# Design review: a minibinder against an AbiEii/AbiGii toxin family protein

The target was a nucleotidyl transferase AbiEii/AbiGii toxin family protein from a Nitrospirota bacterium.

Target sequence: MYKKYIFEEVVKTFNKKHIRYLLIGRQALLFYGAPLFTYDYDFWIHPEDKAMLFDYLEDVLGMEASRDRTEKRPIFAFHSDSADKIDVFIARKITNKEGETLDIDECLSRAVEIRQPDSDFHVRLPSIDDLIKLKKMGKRPKDIEDIEYLETIKKLRGKNKRGKGKR

Starting binder sequence: SEELKPGESPAEQKRRVAAINTHGQSMFNISTAIAVMKEIYRESGGSPLALRDVRRRQAMYRDQEAKVNRLLQ

This is the structural model for those sequences.
């Protein structure tokens, strides 16, 4: 059965197959409330799930990978015939340009789940603190702007809670 | 729709359908973000900053909807 929204379908399948993923990049910022817009979909994937990821994206969805699945470097892009694009980073650890190292298992333990109330859709995001560290992998002007925005959102959410307990 | 419009090539039709799908996916993502921001607004006791963020997302949704509507004409 054909579905028109590939991002929604991919996330649902990642959840069903128990792929260890985090949605990263500007789409994650949108779900944290940043007033920005993107058509890019970026995922951080645990390397033990690489084979299952390729079996799904390449073999089931028929997407074309930018590199062969035996490639040792962590970055892959997947494209469909309908111009859909999904970028993935497949690594256990990421070290940013400030020397901070993130382990995906630790980030998953701190992850935030965003749910849509009227559907079964849900997606896993890094914590705001972990997402800030991830954005420090780049030094482009937009990465600096994104970090500033995340700091602002973090401060706004703290004020919005007004000292009430959180779980 | 998947039907060719008068004077539209098959390549143009593919690009139009892809654009409709892209903007539709964006509307879905924004509607999810709106739901999240409304929860934050309620938790904040009606923070004006949280309300502004809801309103910004609703405007983004309407912009994408307008793009879809233009492509459907």
């Amino acid at each position: 059965m054909y579905k028109k929204y590939i991002f929604e379908e991919v996330v649902k399948t990642f959840n069903k197959k128990h792929i260890r993923y985090l949605l990263i990049g500007r789409q994650a910022l949108l779900f944290y409330g940043a007033p920005l817009f993107t058509y890019d979909y970026d995922f951080w994937i645990h390397p033990e799930d690489k084979a299952m990821l390729f079996d799904y994206l390449e073999d089931v969805l028929g997407m074309e990978a930018s590199r062969d699945r035996t490639e040792k470097r962590p970055i892959f892009a997947f494209h469909s015939d309908s111009a859909d694009k999904i970028d993935v980073f497949i690594a256990r650890k990421i070290t940013n340009k400030e020397g901070e190292t993130l382990d995906i298992d630790e980030c998953l333990s701190r992850a935030v789940e965003i749910r849509q109330p009227d559907s079964d859709f849900h997606v896993r995001l890094p914590s705001i603190d972990d997402l800030i560290k991830l954005k420090k992998m780049g030094k482009r002007p937009k990465d600096i702007e994104d970090i500033e925005y995340l700091e602002t959102i973090k401060k706004l959410r703290g004020k919005n809670k007004r000292g009430k307990g959180k779980r | 729709s998947e039907e060719l419009k008068p004077g539209e090539s098959p390549a143009e039709q593919k690009r139009r359908v892809a654009a409709i799908n892209t903007h539709g996916q964006s509307m879905f993502n924004i509607s999810t973000a709106i739901a999240v921001m409304k929860e934050i607004y309620r938790e904040s006791g009606g923070s004006p900053l949280a309300l502004r963020d809801v309103r910004r997302r609703q405007a983004m949704y309407r912009d994408q909807e307008a793009k879809v509507n233009r492509l459907l004409q």

Nothing was measured in the laboratory: all structures and effects on binding were computed predictions.

## Gly24→Arg

Gly24, in the binder's first helix, only grazed the target's Tyr5. Against the parent (the best design so far, here the starting sequence), Gly24→Arg was predicted to leave binding about the same. The arginine lay against Tyr5, but the added contact may have been too superficial to pay for restraining a flexible side chain. The replacement was not kept.

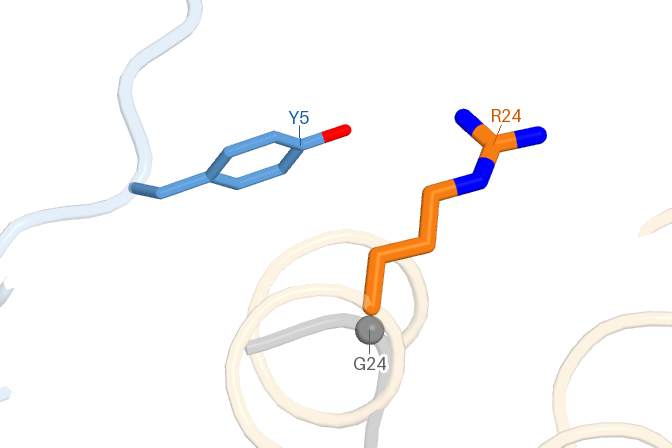
Gly24→Arg beside target Tyr5, with the old residue in gray, the new side chain in orange and the target in blue. Dashes in these pictures mark polar contacts in a single prediction; the text follows the consensus of the predictions, so the two can differ.

## Asn21→Ser

The binder's Asn21, also in the first helix, brushed target Lys4 and Tyr5. The binding outlook for Asn21→Ser was likely neutral. Serine stayed in marginal contact with Tyr5, and elsewhere binder Glu2 gained a salt bridge to target Lys3. Neither side chain at position 21 seemed to contribute much, and the parent stayed as it was.

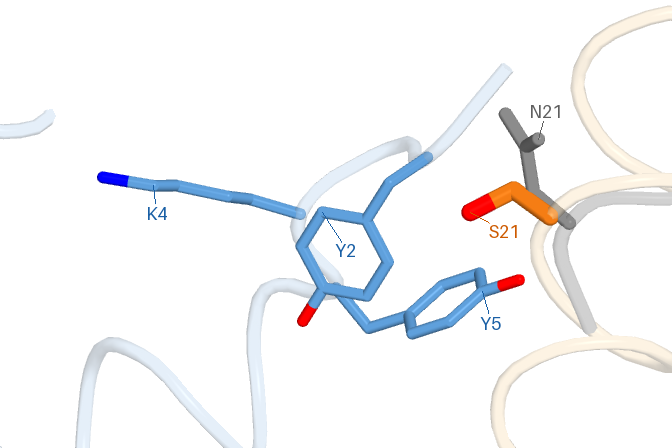
Asn21→Ser with target Tyr2, Lys4 and Tyr5.

## Arg56→Val

Arg56, in the binder's second helix, rested against target Pro35. Given Arg56→Val, the binder was expected to bind much as before. The shorter valine hardly reached Pro35, while binder Gln25 gained contact with target Tyr41 and binder Arg57 with target Leu30. Either the original contact mattered little or these gains offset it. Arg56 was retained.

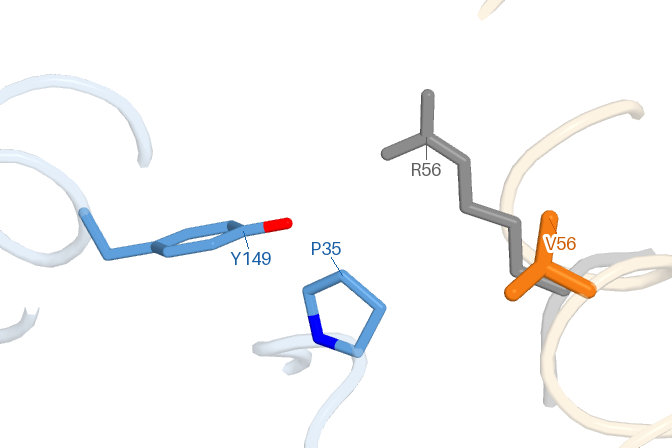
Arg56→Val with target Pro35 and Tyr149.

## Gln64→Val

Further along the second helix, binder Gln64 lay against target Phe37 and hydrogen-bonded to target Tyr39. Put simply, Gln64→Val left the modelled binder sticking about as tightly as its parent. Valine preserved the Phe37 contact without the hydrogen bond, and binder Thr32 gained a backbone hydrogen bond with target Gln116. The bond from position 64 therefore appeared dispensable. The variant was not carried forward.

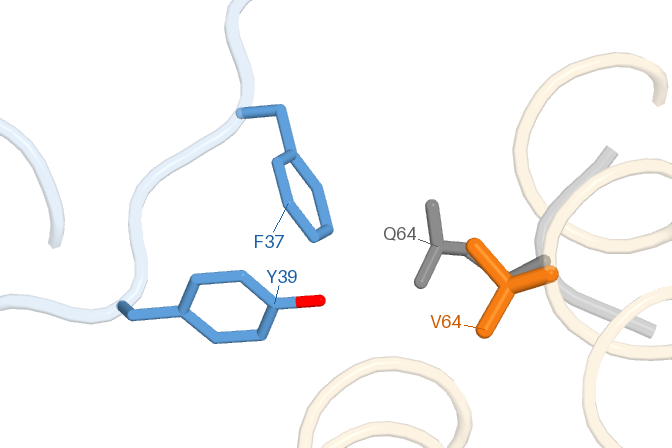
Gln64→Val with target Phe37 and Tyr39.

## Gln25→Tyr, Met37→Arg and Ala50→Gly

In the binder's first helix, Gln25 sat against target Tyr5 and Phe7 and hydrogen-bonded to the backbone of target Ile6, Phe7 and Glu8. Binder Met37 touched target Gly33, while binder Ala50, in the second helix, had no consistent partner. Against the parent, Gln25→Tyr, Met37→Arg and Ala50→Gly were predicted to make a far poorer binder.

The variant could not be placed reliably on the target and was dropped. Losing the glutamine's hydrogen bonds, adding a charge and loosening a helix with glycine were all plausible causes that this variant could not separate.

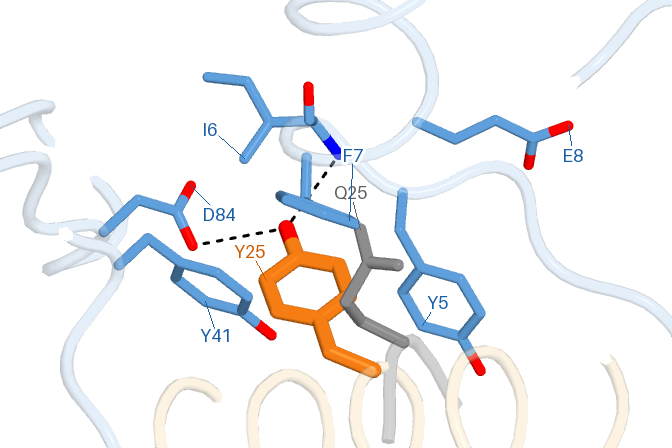
Gln25→Tyr with target Tyr5, Ile6, Phe7, Glu8, Tyr41 and Asp84.

## Thr32→Tyr

Thr32, in the binder's first helix, nestled against target Phe31 and Gln116. The binding outlook for Thr32→Tyr was likely negative. No trustworthy bound arrangement emerged, so contacts could not explain the loss, although an aromatic ring may have been too large for a site that suited threonine. The parent was kept.

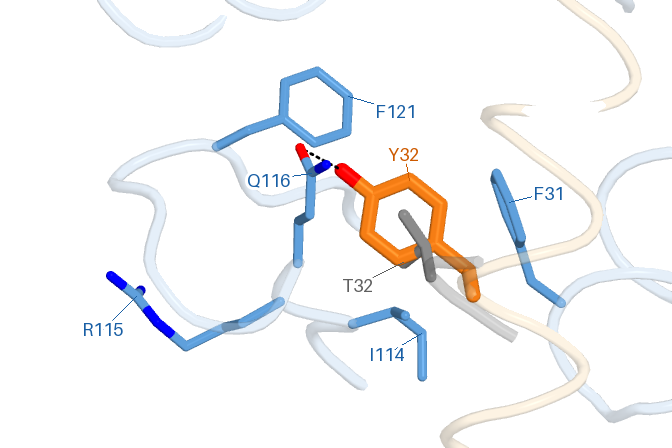
Thr32→Tyr with target Phe31, Ile114, Arg115, Gln116 and Phe121.

## Val36→Ala

One helical turn further on, binder Val36 made a nonpolar contact with target Ile114. With Val36→Ala, the binder was expected to bind about as well as before. Alanine gave up that contact and only skimmed target Phe31, suggesting that the interface depended little on valine's bulk. The replacement was not adopted.

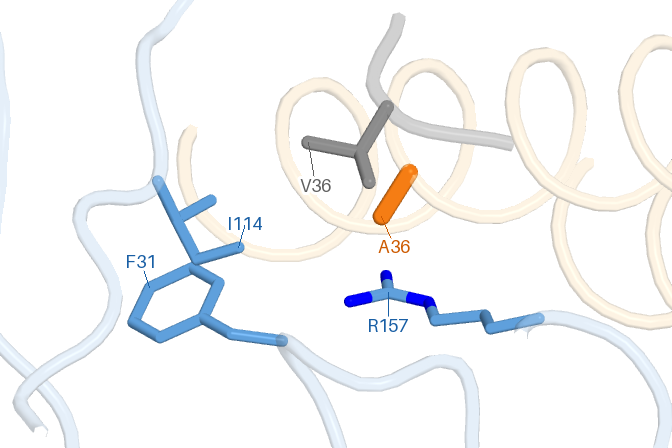
Val36→Ala with target Phe31, Ile114 and Arg157.

## Gln25→Trp, Glu43→Lys and Leu49→Met

Whereas binder Gln25 bonded to the target's backbone, binder Glu43 in the first helix and Leu49 in the second made only glancing contact with target Asn160 and Leu156, respectively. Together, Gln25→Trp, Glu43→Lys and Leu49→Met made the modelled binder stick far less tightly. Its position on the target was uncertain, and it was set aside. Gln25 had the most interactions to lose, making its replacement the leading suspect, though the effect was not isolated.

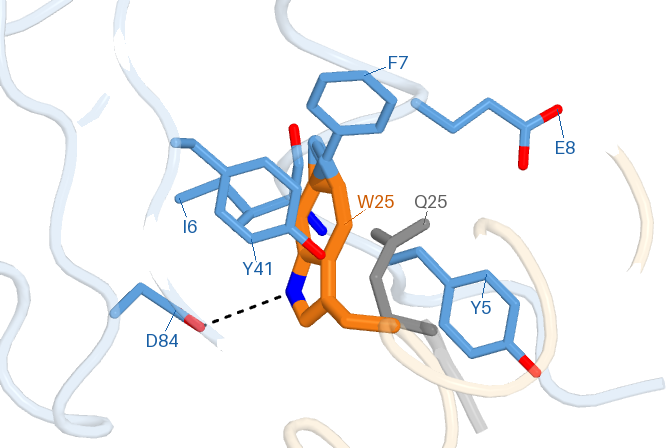
Gln25→Trp with target Tyr5, Ile6, Phe7, Glu8, Tyr41 and Asp84.

## Gln25→His

This variant changed only binder Gln25, the hydrogen-bonding partner of the target backbone from Ile6 to Glu8. Against the parent, Gln25→His was predicted to leave a far poorer binder, with no dependable placement on the target.

A replacement here was thus enough by itself to cause a large loss. Histidine can form hydrogen bonds, but its rigid ring probably could not reproduce the reach and geometry of glutamine's amide, an explanation that also fitted tyrosine and tryptophan. Gln25 stayed.

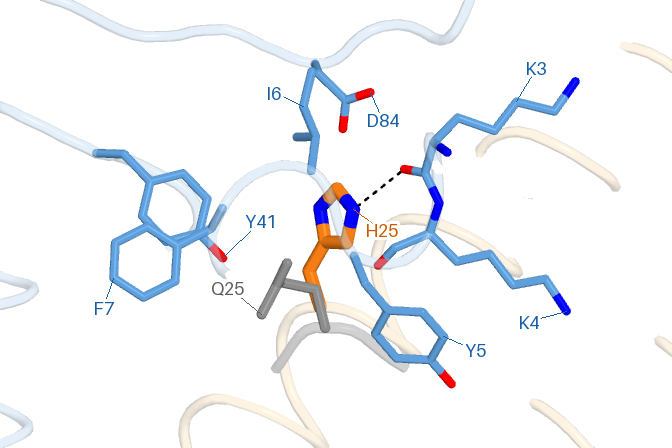
Gln25→His with nearby target residues, including Tyr5, Ile6, Phe7 and Tyr41.

## Gln25→Phe, Arg56→Trp and Lys67→Phe

In the parent, Gln25 engaged the target's N-terminal segment, Arg56 leaned on target Pro35, and Lys67, in the second helix, made no lasting contact. The predicted binding outlook for Gln25→Phe, Arg56→Trp and Lys67→Phe was strongly negative. No reliable complex was obtained, and the variant was discarded. Phenylalanine's side chain cannot supply glutamine's hydrogen bonds, which could account for the result, but the effects of the other two replacements remained unknown.

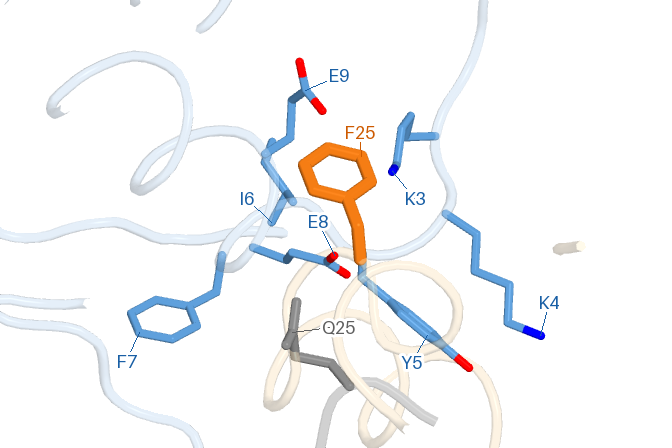
Gln25→Phe, with the variant superimposed on the parent's pose, beside target residues Lys3 through Glu9.

## Ile30→Ala

Ile30, in the binder's first helix, pressed against the ring of Phe37 in a target loop. Given Ile30→Ala, the binder was expected to bind far worse. Its binding mode could not be established with confidence. Trimming isoleucine to a methyl group probably removed important hydrophobic cover from Phe37, and may also have weakened the binder's own packing. Ile30 was retained.

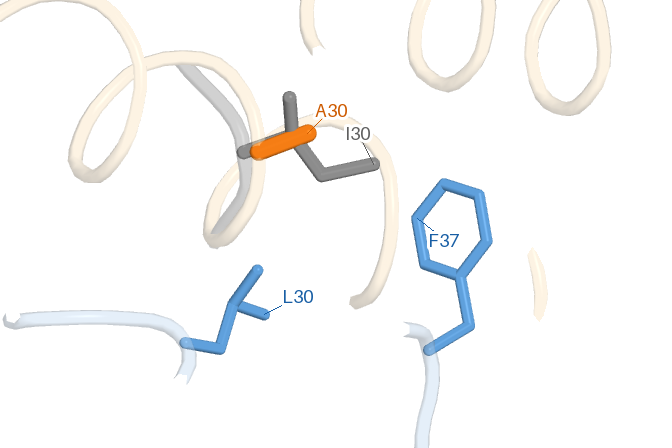
Ile30→Ala with target Leu30 and Phe37.

## Gln25→Trp, Ile30→Trp and Thr32→Tyr

Along the binder's first helix, Gln25 met target Tyr5 through Glu8, Ile30 met target Phe37, and Thr32 met target Phe31 and Gln116. In short, Gln25→Trp, Ile30→Trp and Thr32→Tyr were predicted to make the binder stick far less tightly. The variant had no credible docked position and was not kept. Because replacements at positions 25 and 32 had already been harmful alone, it revealed little about tryptophan at position 30.

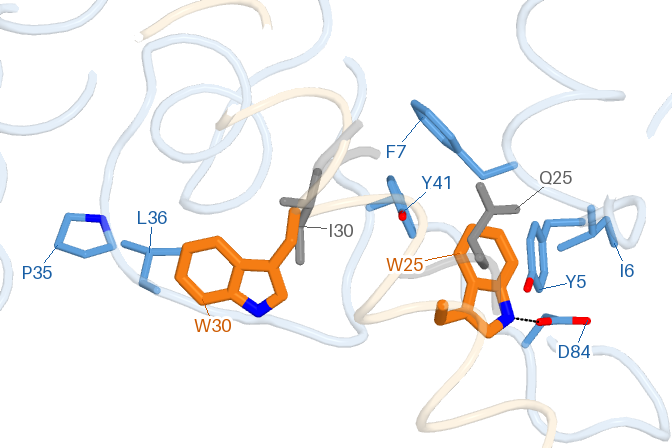
Gln25→Trp and Ile30→Trp with target Tyr5, Ile6, Phe7, Pro35, Leu36, Tyr41 and Asp84.

## Asp53→Phe

Asp53, in the binder's second helix, had only a faint contact with target Gly33. Against the parent, Asp53→Phe was predicted to make a far better binder.

The ring settled against target Pro35, Tyr149 and Thr152, bridging a loop and a helix. This largely nonpolar surface probably suited an aromatic group much better than a carboxylate, which is costly to remove from water. Elsewhere, binder His23, Leu49 and Arg57 gained packing against target Tyr39, Thr152 and Leu30, respectively. Binder Asn29 and Met60 lost their respective packing against target Gln27 and Phe37, and Arg57 lost its hydrogen bond to the backbone of target Gly33. This variant became the parent.

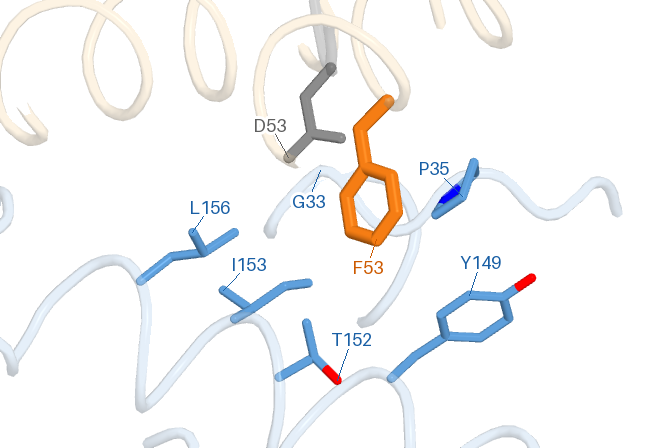
Asp53→Phe with target Gly33, Pro35, Tyr149, Thr152, Ile153 and Leu156.

## Gly24→Arg alongside Phe53

In the new parent, binder Gly24 still lay just within reach of target Tyr5. The binding outlook for Gly24→Arg was likely neutral. Arginine again made fuller contact with Tyr5, while neighboring binder Gln25 lost its hydrogen bond to the backbone of target Phe7. Extra contact with Tyr5 seemed to offer little in either background, and glycine stayed.

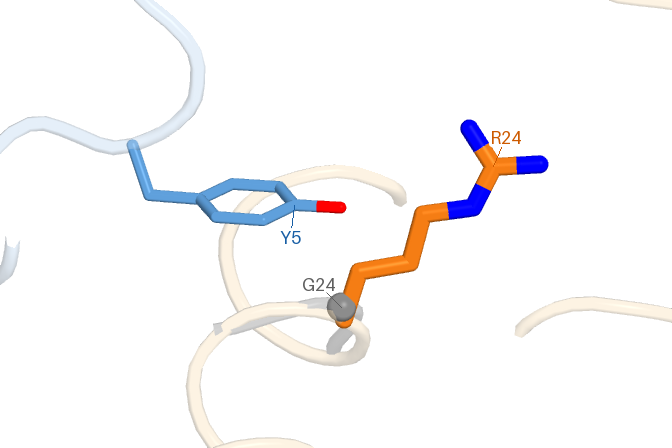
Gly24→Arg next to target Tyr5.

## Gln13→Arg

Gln13, early in the binder's first helix, had no persistent contact with the target. Given Gln13→Arg, the binder was expected to bind essentially no differently. Arginine found no regular partner either, presumably because the position lay too far from the target for its charge to matter. The parent was unchanged.

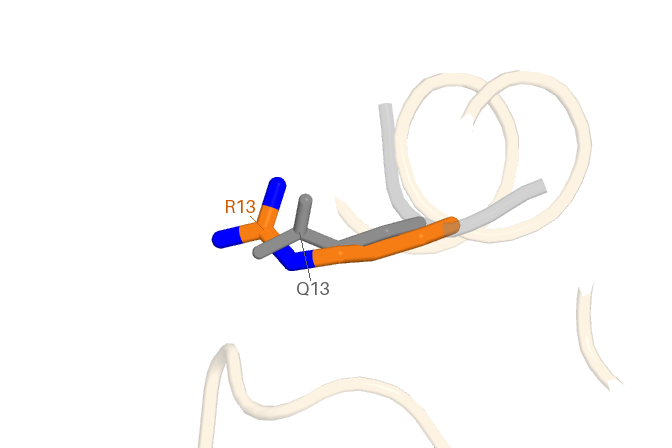
Gln13→Arg, with no target residue near enough to be drawn.

## Thr32→Lys

In this parent, binder Thr32 touched target Phe31 and Gln116 and also hydrogen-bonded to the latter. Put simply, Thr32→Lys made the modelled binder stick far less tightly.

Lysine kept both neighbors and reached target Phe121, but lost the hydrogen bond. Binder Lys14 lost its salt bridge to target Asp81, and binder Phe28 its contact with Gln116. Binder Gln25 exchanged its hydrogen bond to the target's Glu8 backbone for bonds to the target's Ile6 backbone and Tyr41, while binder Asn21 gained one to target Asp84. As with tyrosine, a larger side chain may have crowded the site, here with the added cost of partly burying a charge. Thr32 was kept.

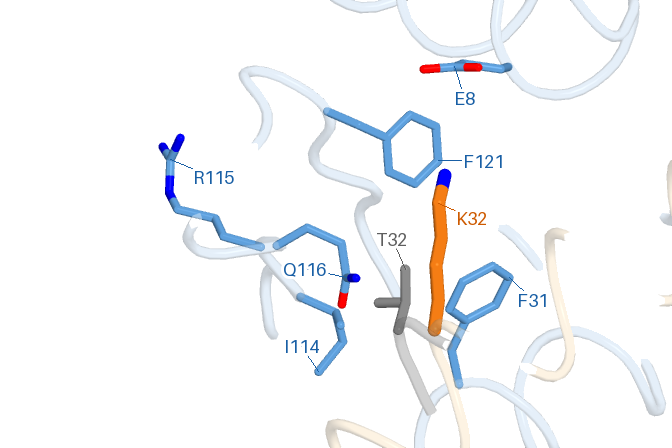
Thr32→Lys with target Glu8, Phe31, Ile114, Arg115, Gln116 and Phe121.

## Val36→Thr, Ser44→Thr and Arg57→Leu

In the parent's first helix, Val36 lay against target Tyr32 and Ile114, and Ser44 brushed target Leu156. In its second helix, Arg57 contacted target Leu30 and Pro35 and hydrogen-bonded to the backbone of target Ala34 and Leu36. Against the parent, Val36→Thr, Ser44→Thr and Arg57→Leu were predicted to give a far better binder.

Binder Thr36 kept the Tyr32 contact and added a hydrogen bond to the backbone of target Phe31, while binder Thr44 only skirted target Leu156 and Asn160. Binder Leu57 fitted against target Gly33 and Pro35 without arginine's hydrogen bonds, and binder Met60 regained contact with target Phe37. Threonine may have helped by offering a hydroxyl within valine's shape, and leucine by giving the target loop a compact nonpolar partner. None of the three was tested alone, so the credit belonged to the set, which was carried forward.

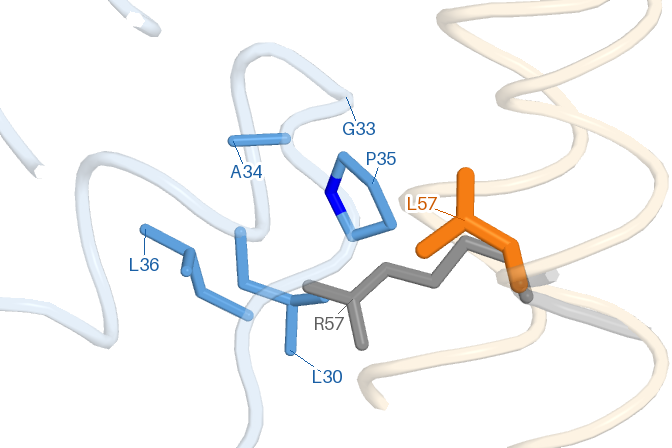
Arg57→Leu with target Leu30, Gly33, Ala34, Pro35 and Leu36.

## The design with Val36→Thr, Ser44→Thr, Asp53→Phe and Arg57→Leu

The best design overall carried these four replacements. It was predicted to bind far better than the starting design, and its interface was modelled with confidence.

Final binder sequence: SEELKPGESPAEQKRRVAAINTHGQSMFNISTAIATMKEIYRETGGSPLALRFVRRLQAMYRDQEAKVNRLLQ

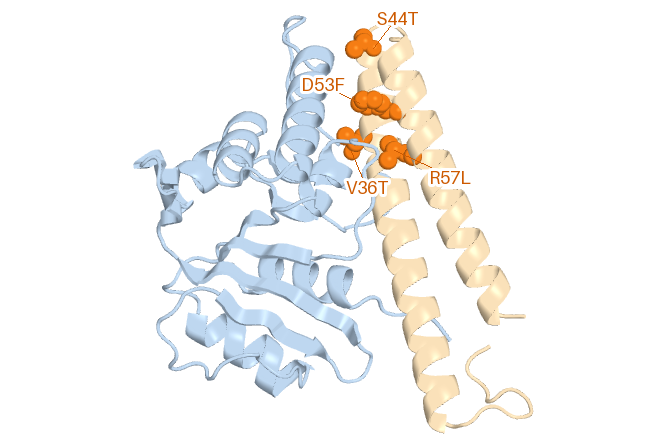
The whole final complex, with the target in pale blue, the binder in pale orange and the side chains that differ from the start as orange spheres.

## What the predictions favored for this target

On the binder's first helix, the predictions favored glutamine at 25 to hydrogen-bond with the target backbone around Phe7 and Glu8, a substantial hydrophobic residue such as isoleucine at 30 against target Phe37, and a compact threonine at 32 beside target Phe31 and Gln116. Binder Phe28 and Asn29 were also closely engaged, but were never varied.

On the second helix, the clearest preference was phenylalanine at binder position 53, against target Pro35, Tyr149 and Thr152. It was the only single replacement that improved predicted binding. Threonines at binder positions 36 and 44 with leucine at 57 were favored as a group, with the contacts pointing more toward 36 and 57.

The single replacements tried at binder positions 13, 21, 24, 56 and 64 made little difference, even when a contact was added or a hydrogen bond removed. The changes to avoid, according to the predictions, were a ring in place of binder Gln25, truncation of Ile30 to alanine, and a bulky or long, charged side chain in place of Thr32.